Seventeen Rounds Is Not the Point: Reading a Binder Against Orotate PhosphoribosyltransferasePlease discard the line above, since it gives away the number of rounds. The document starts here.

Fitting a Small Helical Binder to Orotate Phosphoribosyltransferase

The target is orotate phosphoribosyltransferase, an enzyme of pyrimidine nucleotide synthesis, here from the Terrabacteria group. The chain shown may be only one domain of it. The binder is a 69-residue miniprotein built from four helices.

Target sequence: MEGRSIKIHSSLNHKINLKVIPGHFATNSSHINLYIDLTTTKTRLNEAAEAARVMATQYVSNALIDTIVCLDNCEVIGAFLAQELTNAGICSMNTHQTMYIISPEFNTNGQMIFRDCNQGAVFNKRILLLVASATTGNTIKRSLECIRYYGGIVNGISAIFSAVDQVEGIKVNAIFKEADLPNYKSYSINECPLCRSGHRLEAIVNGYGYMRLN

Starting binder sequence: MKSKEVIKIVEELMKDFNADEKEVSNQLIATLQAYETWTLKEVEKMIEFTFSTQGFTNLYELFIKELRK

The site on the target mixes greasy and polar ground. Strand residues I204, V205, Y210 and M211 offer a largely nonpolar surface, with L201 and L213 in nearby loops. Around them lie polar loop residues such as N28, N109 and N206, and two positively charged arginines, R142 on a helix and R200 in a loop.

The starting binder meets this site mostly through its second and third helices. F49, on helix 3, packs across I204, V205, N206, G209, Y210 and M211. On helix 2, Q27 hydrogen-bonds to the backbone of A26 and V205, and T31 sits on I204. Y35 and W38, in the loop after helix 2, reach R200 and L213, while F56, in a later loop, rests on N109 and G110. Structures and binding effects alike are computed, not measured: plausible, but only predictions.

The first round tries V6->A/Q27->E/Y35->Q, one swap on helix 1, one on helix 2 and one in the loop after it. With all three, predicted binding comes out weaker than for the best design so far, which stays the start. V6 had no steady contact with the target, but Q27 held the backbone of A26 and V205, and Y35 packed on C195, R200 and L201. The model no longer gives a trustworthy placement, so new contacts can't be read. Losing tyrosine's aromatic ring may contribute, but the three swaps can't be separated.

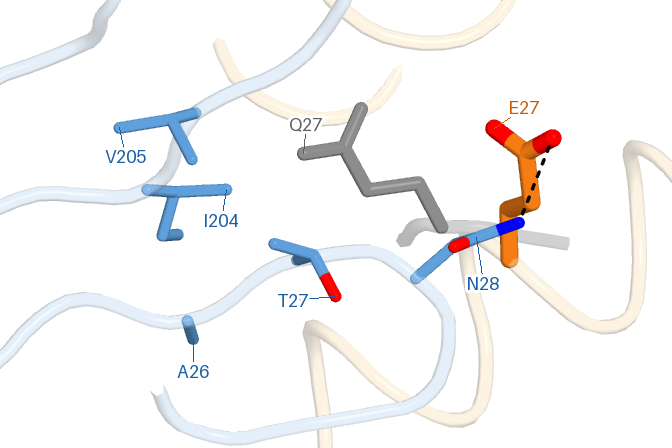
Close-up of Q27->E near target residues A26, T27, N28, I204 and V205, with the old side chain gray, the new one orange and the target blue. The close-ups each come from a single predicted structure, whose polar contacts are dashed; some don't hold up in repeat predictions, and the text doesn't count them.

Next comes F56->Y, in the loop before helix 4. Put simply, this swap is predicted to make the binder stick to the target about as well as before, and the start is kept. Phenylalanine packs on the target's N109 and G110, and tyrosine does the same. The likely reason for the small effect is that both side chains carry a similar aromatic ring. Elsewhere, the binder's A34 gains packing on L201 and T53 a hydrogen bond to N206.

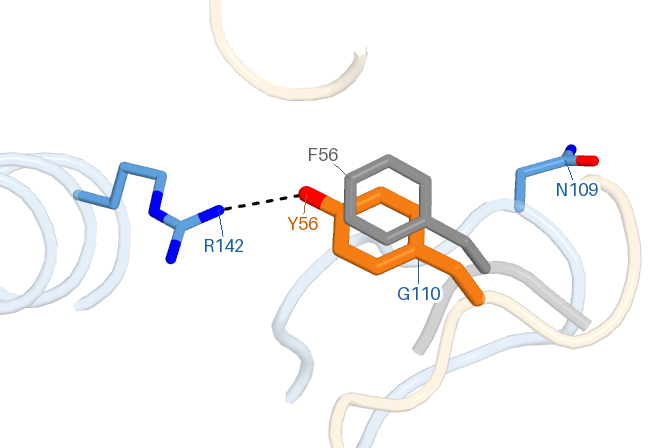
Close-up of F56->Y near target residues N109, G110 and R142.

The next round is T31->A, on helix 2. Provided this swap is present, the binder's hold on the target is expected to tighten by a large margin, so it is carried forward. Threonine packed on the target's I204; alanine packs on both I204 and L213. A small, nonpolar side chain plausibly suits these two greasy neighbors better. The whole pose also shifts: D20 forms a salt bridge with R142 and E23 packs on N28 and S29, while Q27 loses N28, A30 loses I189 and Y35 loses its bond to the backbone of L201. The gain may owe as much to that shift as to the swap itself.

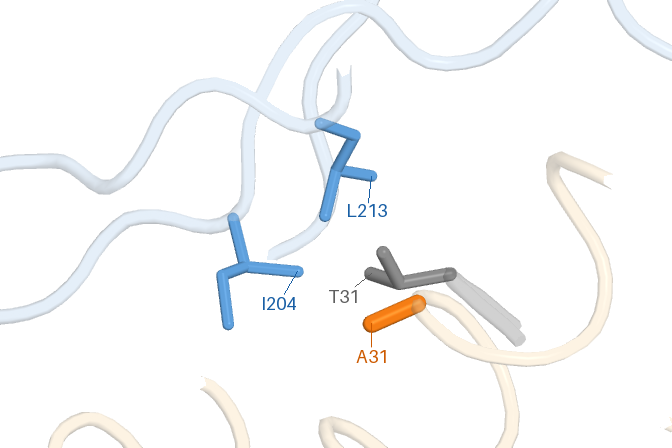
Close-up of T31->A near target residues I204 and L213.

G55->A follows, in the loop beside F56. Compared with the best design so far, it is predicted to reduce affinity for the target sharply, and it is dropped. Glycine here makes a backbone-to-backbone hydrogen bond with the target's G110. With alanine, the model finds no placement it can trust. The added methyl group may crowd a tight spot, though without a reliable pose that stays a guess.

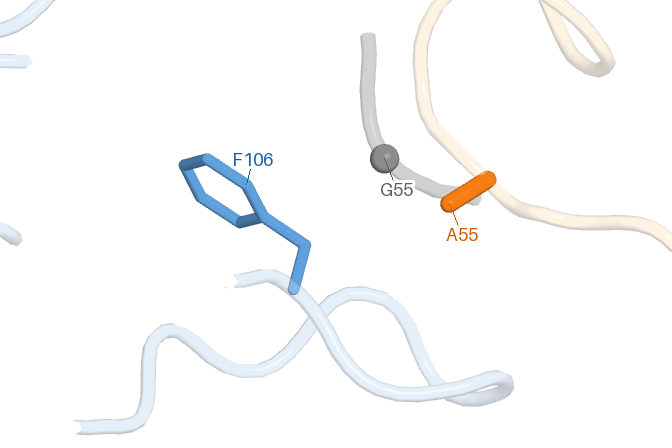
Close-up of G55->A near target residue F106.

Then D20->N, at helix 2. With this swap, predicted binding comes out far weaker than for the best design so far, which stays in place. Aspartate packed on R142 and formed a salt bridge with it; asparagine hardly makes contact. The likely cause is charge, since asparagine is neutral and can't pair with a positive arginine in the same way. Other contacts move too: E23 leaves N28 and S29, and A34 loses its backbone hydrogen bond to R200, while Q27 gains N28, A34 gains L201 and F56 gains N109.

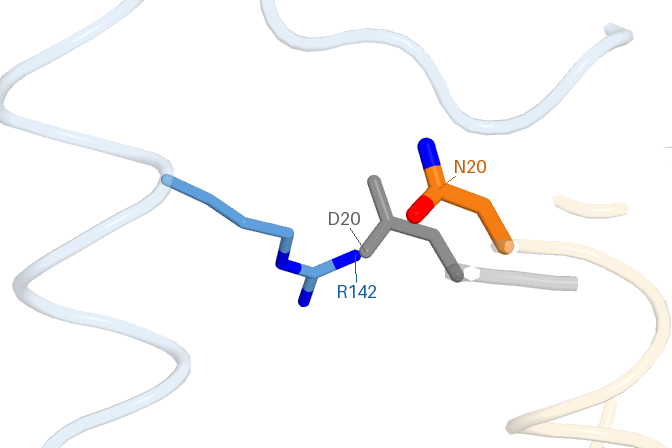
Close-up of D20->N near target residue R142.

One position along, the swap is E21->Q. Put simply, it is predicted to make this binder stick to the target much less tightly, so it isn't kept. That is hard to explain from the contacts. Glutamate only grazed the target's N109, and the glutamine version has no dependable pose to compare. The swap removes a negative charge, but nothing in the old interface shows that charge doing a job.

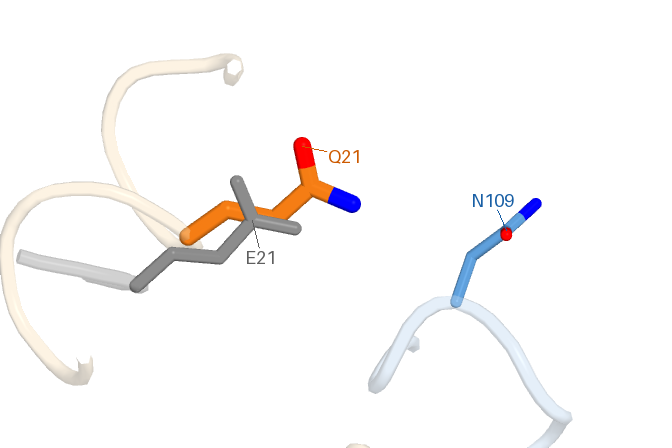
Close-up of E21->Q near target residue N109.

Q54->P comes next, on helix 3. Provided it is present, the binder's hold on the target is expected to loosen greatly, and the earlier design stands. Glutamine hydrogen-bonded to the target's N28 and packed on N206. Proline can't offer that side-chain hydrogen bond, and it tends to disrupt helices, which probably hurts here. The model settles on no clear pose for this variant.

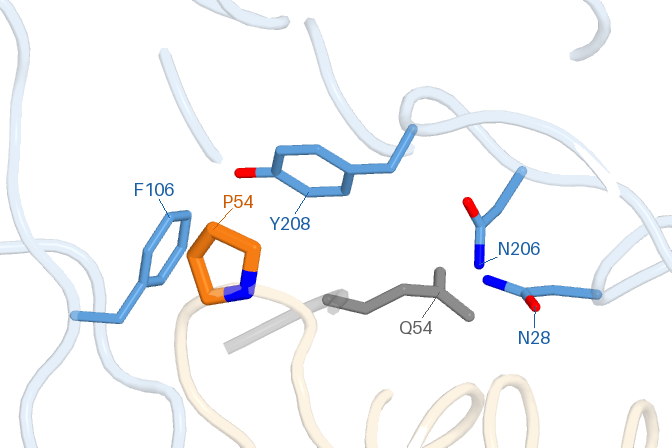
Close-up of Q54->P near target residues N28, F106, N206 and Y208.

The next round is Y35->N, in the loop after helix 2. Compared with the best design so far, it is predicted to reduce affinity for the target by a large margin, and it is set aside. Tyrosine packed on the target's R200 and N214. Asparagine is smaller and has no aromatic ring, so it likely can't cover R200 as well. Its predicted pose is too uncertain to show what replaces the lost packing.

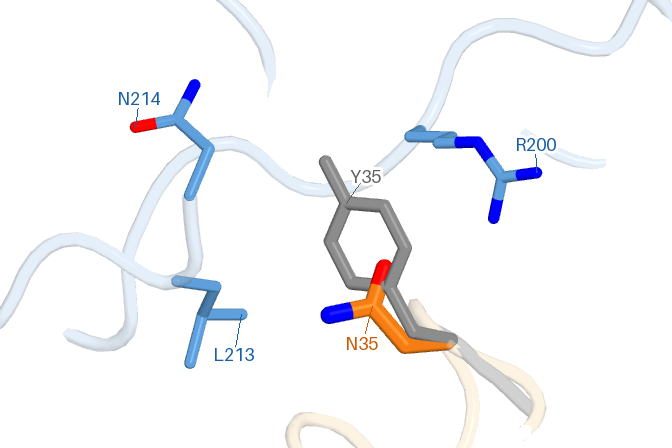
Close-up of Y35->N near target residues R200, L213 and N214.

Now three helix 2 swaps come together: D20->N/Q27->L/A30->S. With them, predicted binding comes out stronger than for the best design so far, and all three are carried forward. N20 keeps its packing on R142 but not the salt bridge. Q27 gives up its hydrogen bonds to the backbone of A26 and V205, and L27 packs on A26, T27 and I204 instead. S30 hydrogen-bonds to the target's H31, which A30 only brushed. N26 also gains I189 and F56 gains N109, while E23 loses S29. Leucine's nonpolar side chain suits I204, a plausible help, but no variant isolates it. D20->N did badly alone on the previous design, so its effect seems to depend on its surroundings.

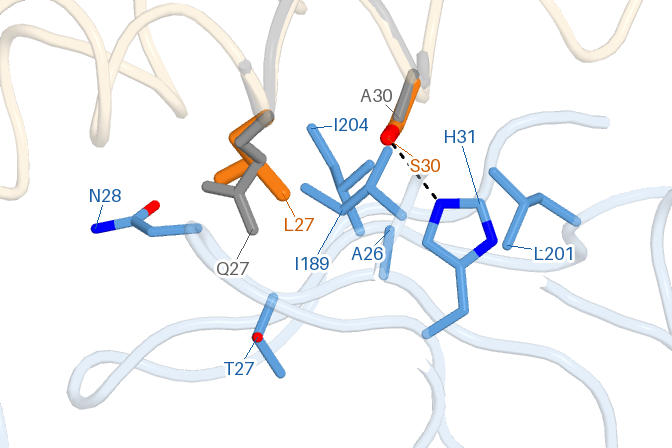
Close-up of Q27->L and A30->S near target residues A26, T27, N28, H31, I189, L201 and I204.

On this new design, the next round is N26->Q/Q33->K/G55->A. Put simply, the trio is predicted to make the binder stick to the target less tightly, and it is dropped. N26 packed on I189; Q26 packs on N28 instead. K33 picks up I189 and a hydrogen bond to N190, where Q33 had no steady contact. A55 packs on F106 in place of glycine's backbone bond with G110. N18 and N20 gain hydrogen bonds to the backbone of N109 and G110, but E23 loses N28, L27 loses A26 and S30 loses H31. Those helix 2 losses may outweigh the gains, and no single swap can be blamed.

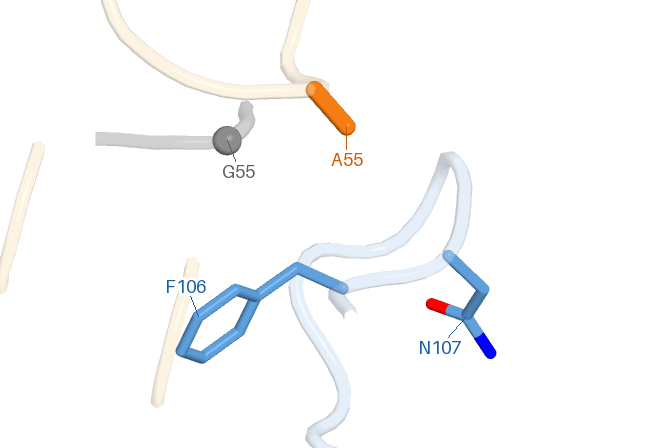
Close-up of G55->A near target residues F106 and N107.

Next is K4->S/E21->Q/G55->A, spread over helix 1, helix 2 and the loop before helix 4. Provided these are present, the binder's hold on the target is expected to stay about the same, and the best design so far is unchanged. Position 4 has no steady contact with either residue. Q21 packs on N109, and A55 packs on F106 as glycine's bond with G110 goes. N18 and N20 again gain bonds to the backbone of N109 and G110, while T53 loses N206 and Q54 loses both N28 and N206. Gains and losses may simply balance.

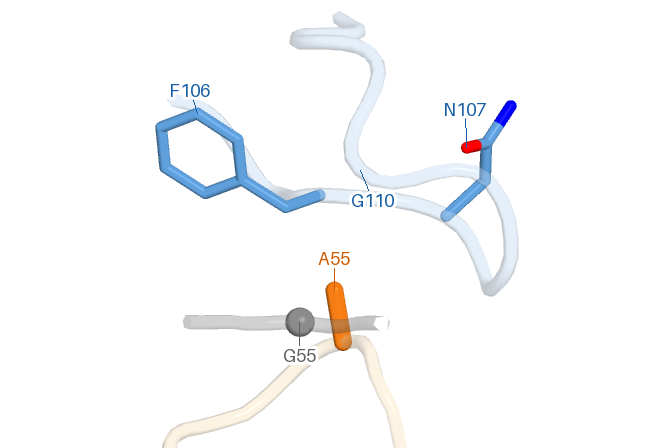
Close-up of G55->A near target residues F106, N107 and G110.

The following round is Y35->N/F56->Y/N58->K, touching two loops and helix 4. Compared with the best design so far, this set is predicted to reduce affinity for the target, and it isn't kept. N35 scarcely reaches R200, which Y35 packed on. Y56 keeps N109 and G110 and adds a hydrogen bond to the backbone of G110. N58 had packed on T108, shared a backbone-to-backbone bond with it and hydrogen-bonded to N109; K58 makes only slight contact with either. Weaker contacts at 35 and 58 fit the result, but their shares are unknown.

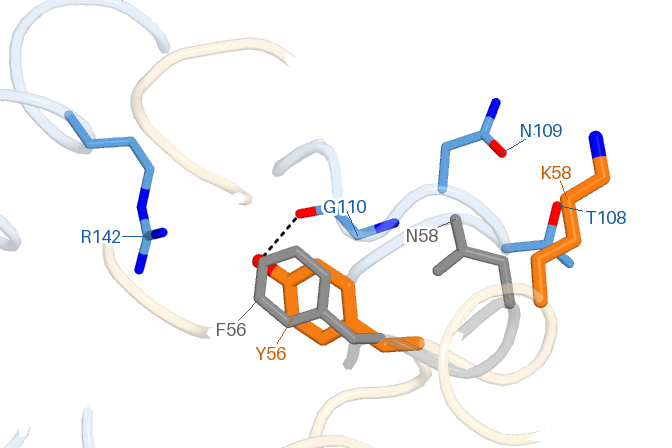
Close-up of F56->Y and N58->K near target residues T108, N109, G110 and R142.

Q54->Y returns to helix 3. With it, predicted binding comes out far weaker than for the best design so far, which stays. Glutamine's hydrogen bond to N28 and packing on N206 give way to tyrosine packing on F106 and Y208. Nearby, E23 loses N28, N26 loses I189 and L27 loses A26, though N26 and L27 now touch N28 and S30 bonds to the backbone of T27. Tyrosine is much bulkier, so it may push the neighboring contacts out of place.

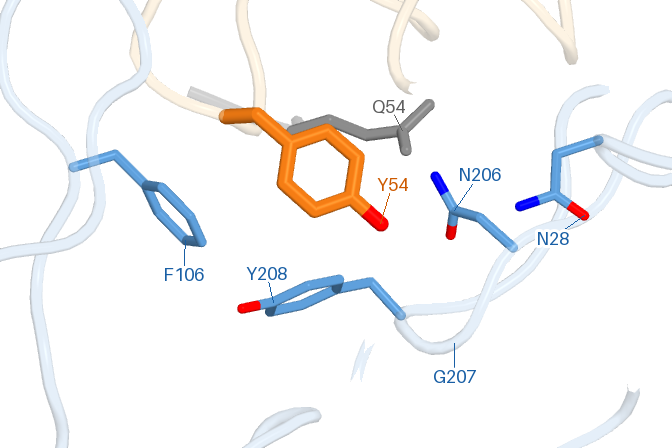
Close-up of Q54->Y near target residues N28, F106, N206, G207 and Y208.

Then comes E23->L/F49->G/N58->L, across helices 2, 3 and 4. Put simply, these swaps are predicted to make this binder stick to the target much less tightly, and they are dropped. E23 packed on N28 and hydrogen-bonded to N138, N58 held T108 and N109, and F49 covered the greasy strand surface from I204 to M211. Glycine has no side chain to cover that surface, a likely part of the loss. The pose is unreliable, and the three effects can't be told apart.

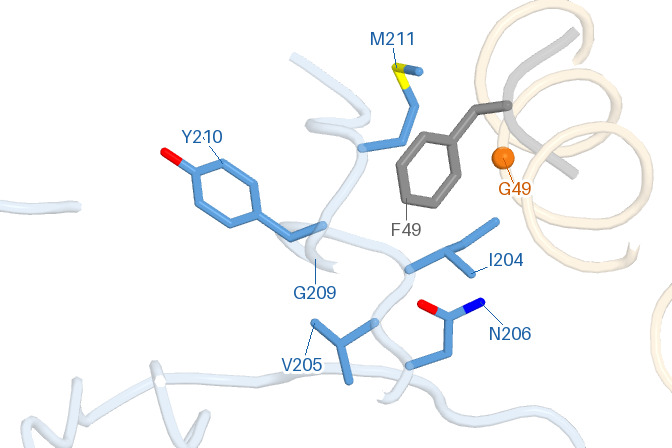
Close-up of F49->G near target residues I204, V205, N206, G209, Y210 and M211.

A related set follows: E23->D/F49->L/T53->A, on helices 2 and 3. Provided it is present, the binder's hold on the target is expected to loosen greatly, so the best design so far remains. Leucine is nonpolar but lacks phenylalanine's flat ring, and alanine can't make T53's side-chain hydrogen bond to N206. Aspartate keeps E23's charge on a shorter side chain. Any of these could matter, but the model gives no firm pose and the swaps aren't isolated.

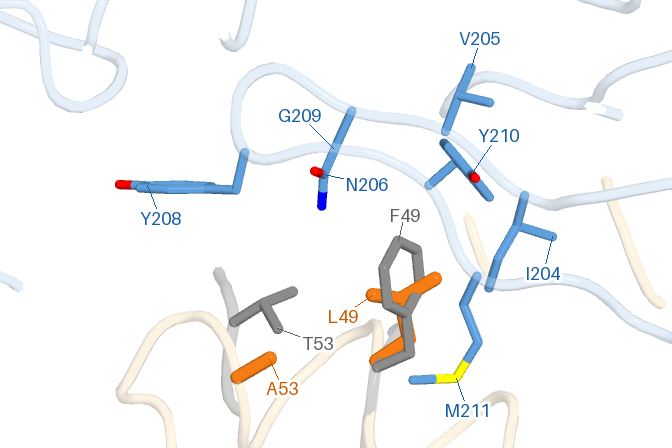
Close-up of F49->L and T53->A near target residues I204, V205, N206, Y208, G209, Y210 and M211.

G55->A is now tried alone on the current design. Compared with the best design so far, it is predicted to preserve affinity for the target, more or less, and the glycine stays. A55 makes only light contact with the stretch from F106 to G110, and glycine's backbone bond with G110 is gone. The same swap looked very costly before the three helix 2 changes, so its effect depends on the rest of the binder. The contacts don't say why.

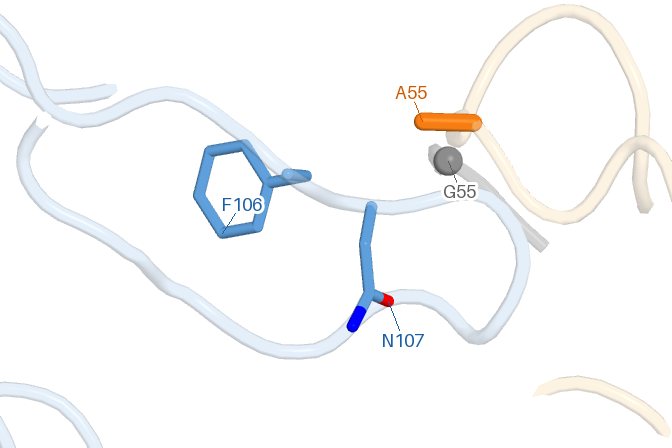
Close-up of G55->A near target residues F106 and N107.

The last round is Y35->Q. With this swap, predicted binding comes out weaker than for the best design so far, and tyrosine is kept. Q35 trades packing on R200 for a hydrogen bond to it. Glutamine lacks the aromatic ring, and one polar contact may not make up for the lost packing. E23 also moves from N28 to pack on N138, while N26 loses I189 and L27 loses A26, both now touching N28.

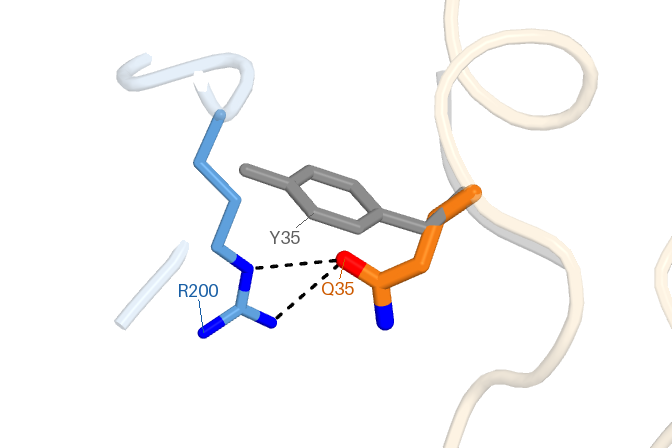
Close-up of Y35->Q near target residue R200.

The overall best is therefore the start with D20->N, Q27->L, A30->S and T31->A, all on helix 2. It is predicted to bind far better than the start, with a confident modelled interface.

Final binder sequence: MKSKEVIKIVEELMKDFNANEKEVSNLLISALQAYETWTLKEVEKMIEFTFSTQGFTNLYELFIKELRK

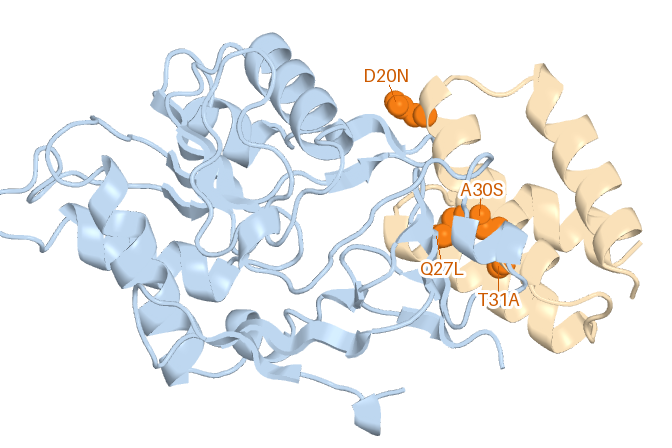
The whole final complex, with the target pale blue, the binder pale orange and the side chains that differ from the start shown as orange spheres.

What does this target want from a binder? The predictions favor a nonpolar helix 2 face where it meets I204 and L213. Alanine at 31 has the clearest support, since it was tested alone. Leucine at 27 and serine at 30, the latter beside H31, arrived together with asparagine at 20, so their separate worth is unknown. Position 20 needs care: losing the charge facing R142 looked costly alone, yet was accepted alongside the other two.

An aromatic side chain at 35 is favored over R200, as both asparagine and glutamine did worse, each also when tested alone. At 56, either phenylalanine or tyrosine seems workable against N109 and G110, though tyrosine was tested alone only on the starting design. Glutamine at 54, near N28 and N206, is best left alone: proline and tyrosine both looked very costly.

Phenylalanine at 49 makes the broadest contact, on the greasy strands, and keeping it is sensible, along with E23, T53 and N58 and their polar contacts. Their replacements were tried only in groups, so that advice is softer. Glycine at 55 is a safe default, but alanine appears tolerable in the final design. Above all, the predictions warn against judging a swap apart from its background: at positions 20 and 55, the same change fared differently once its neighbors had changed.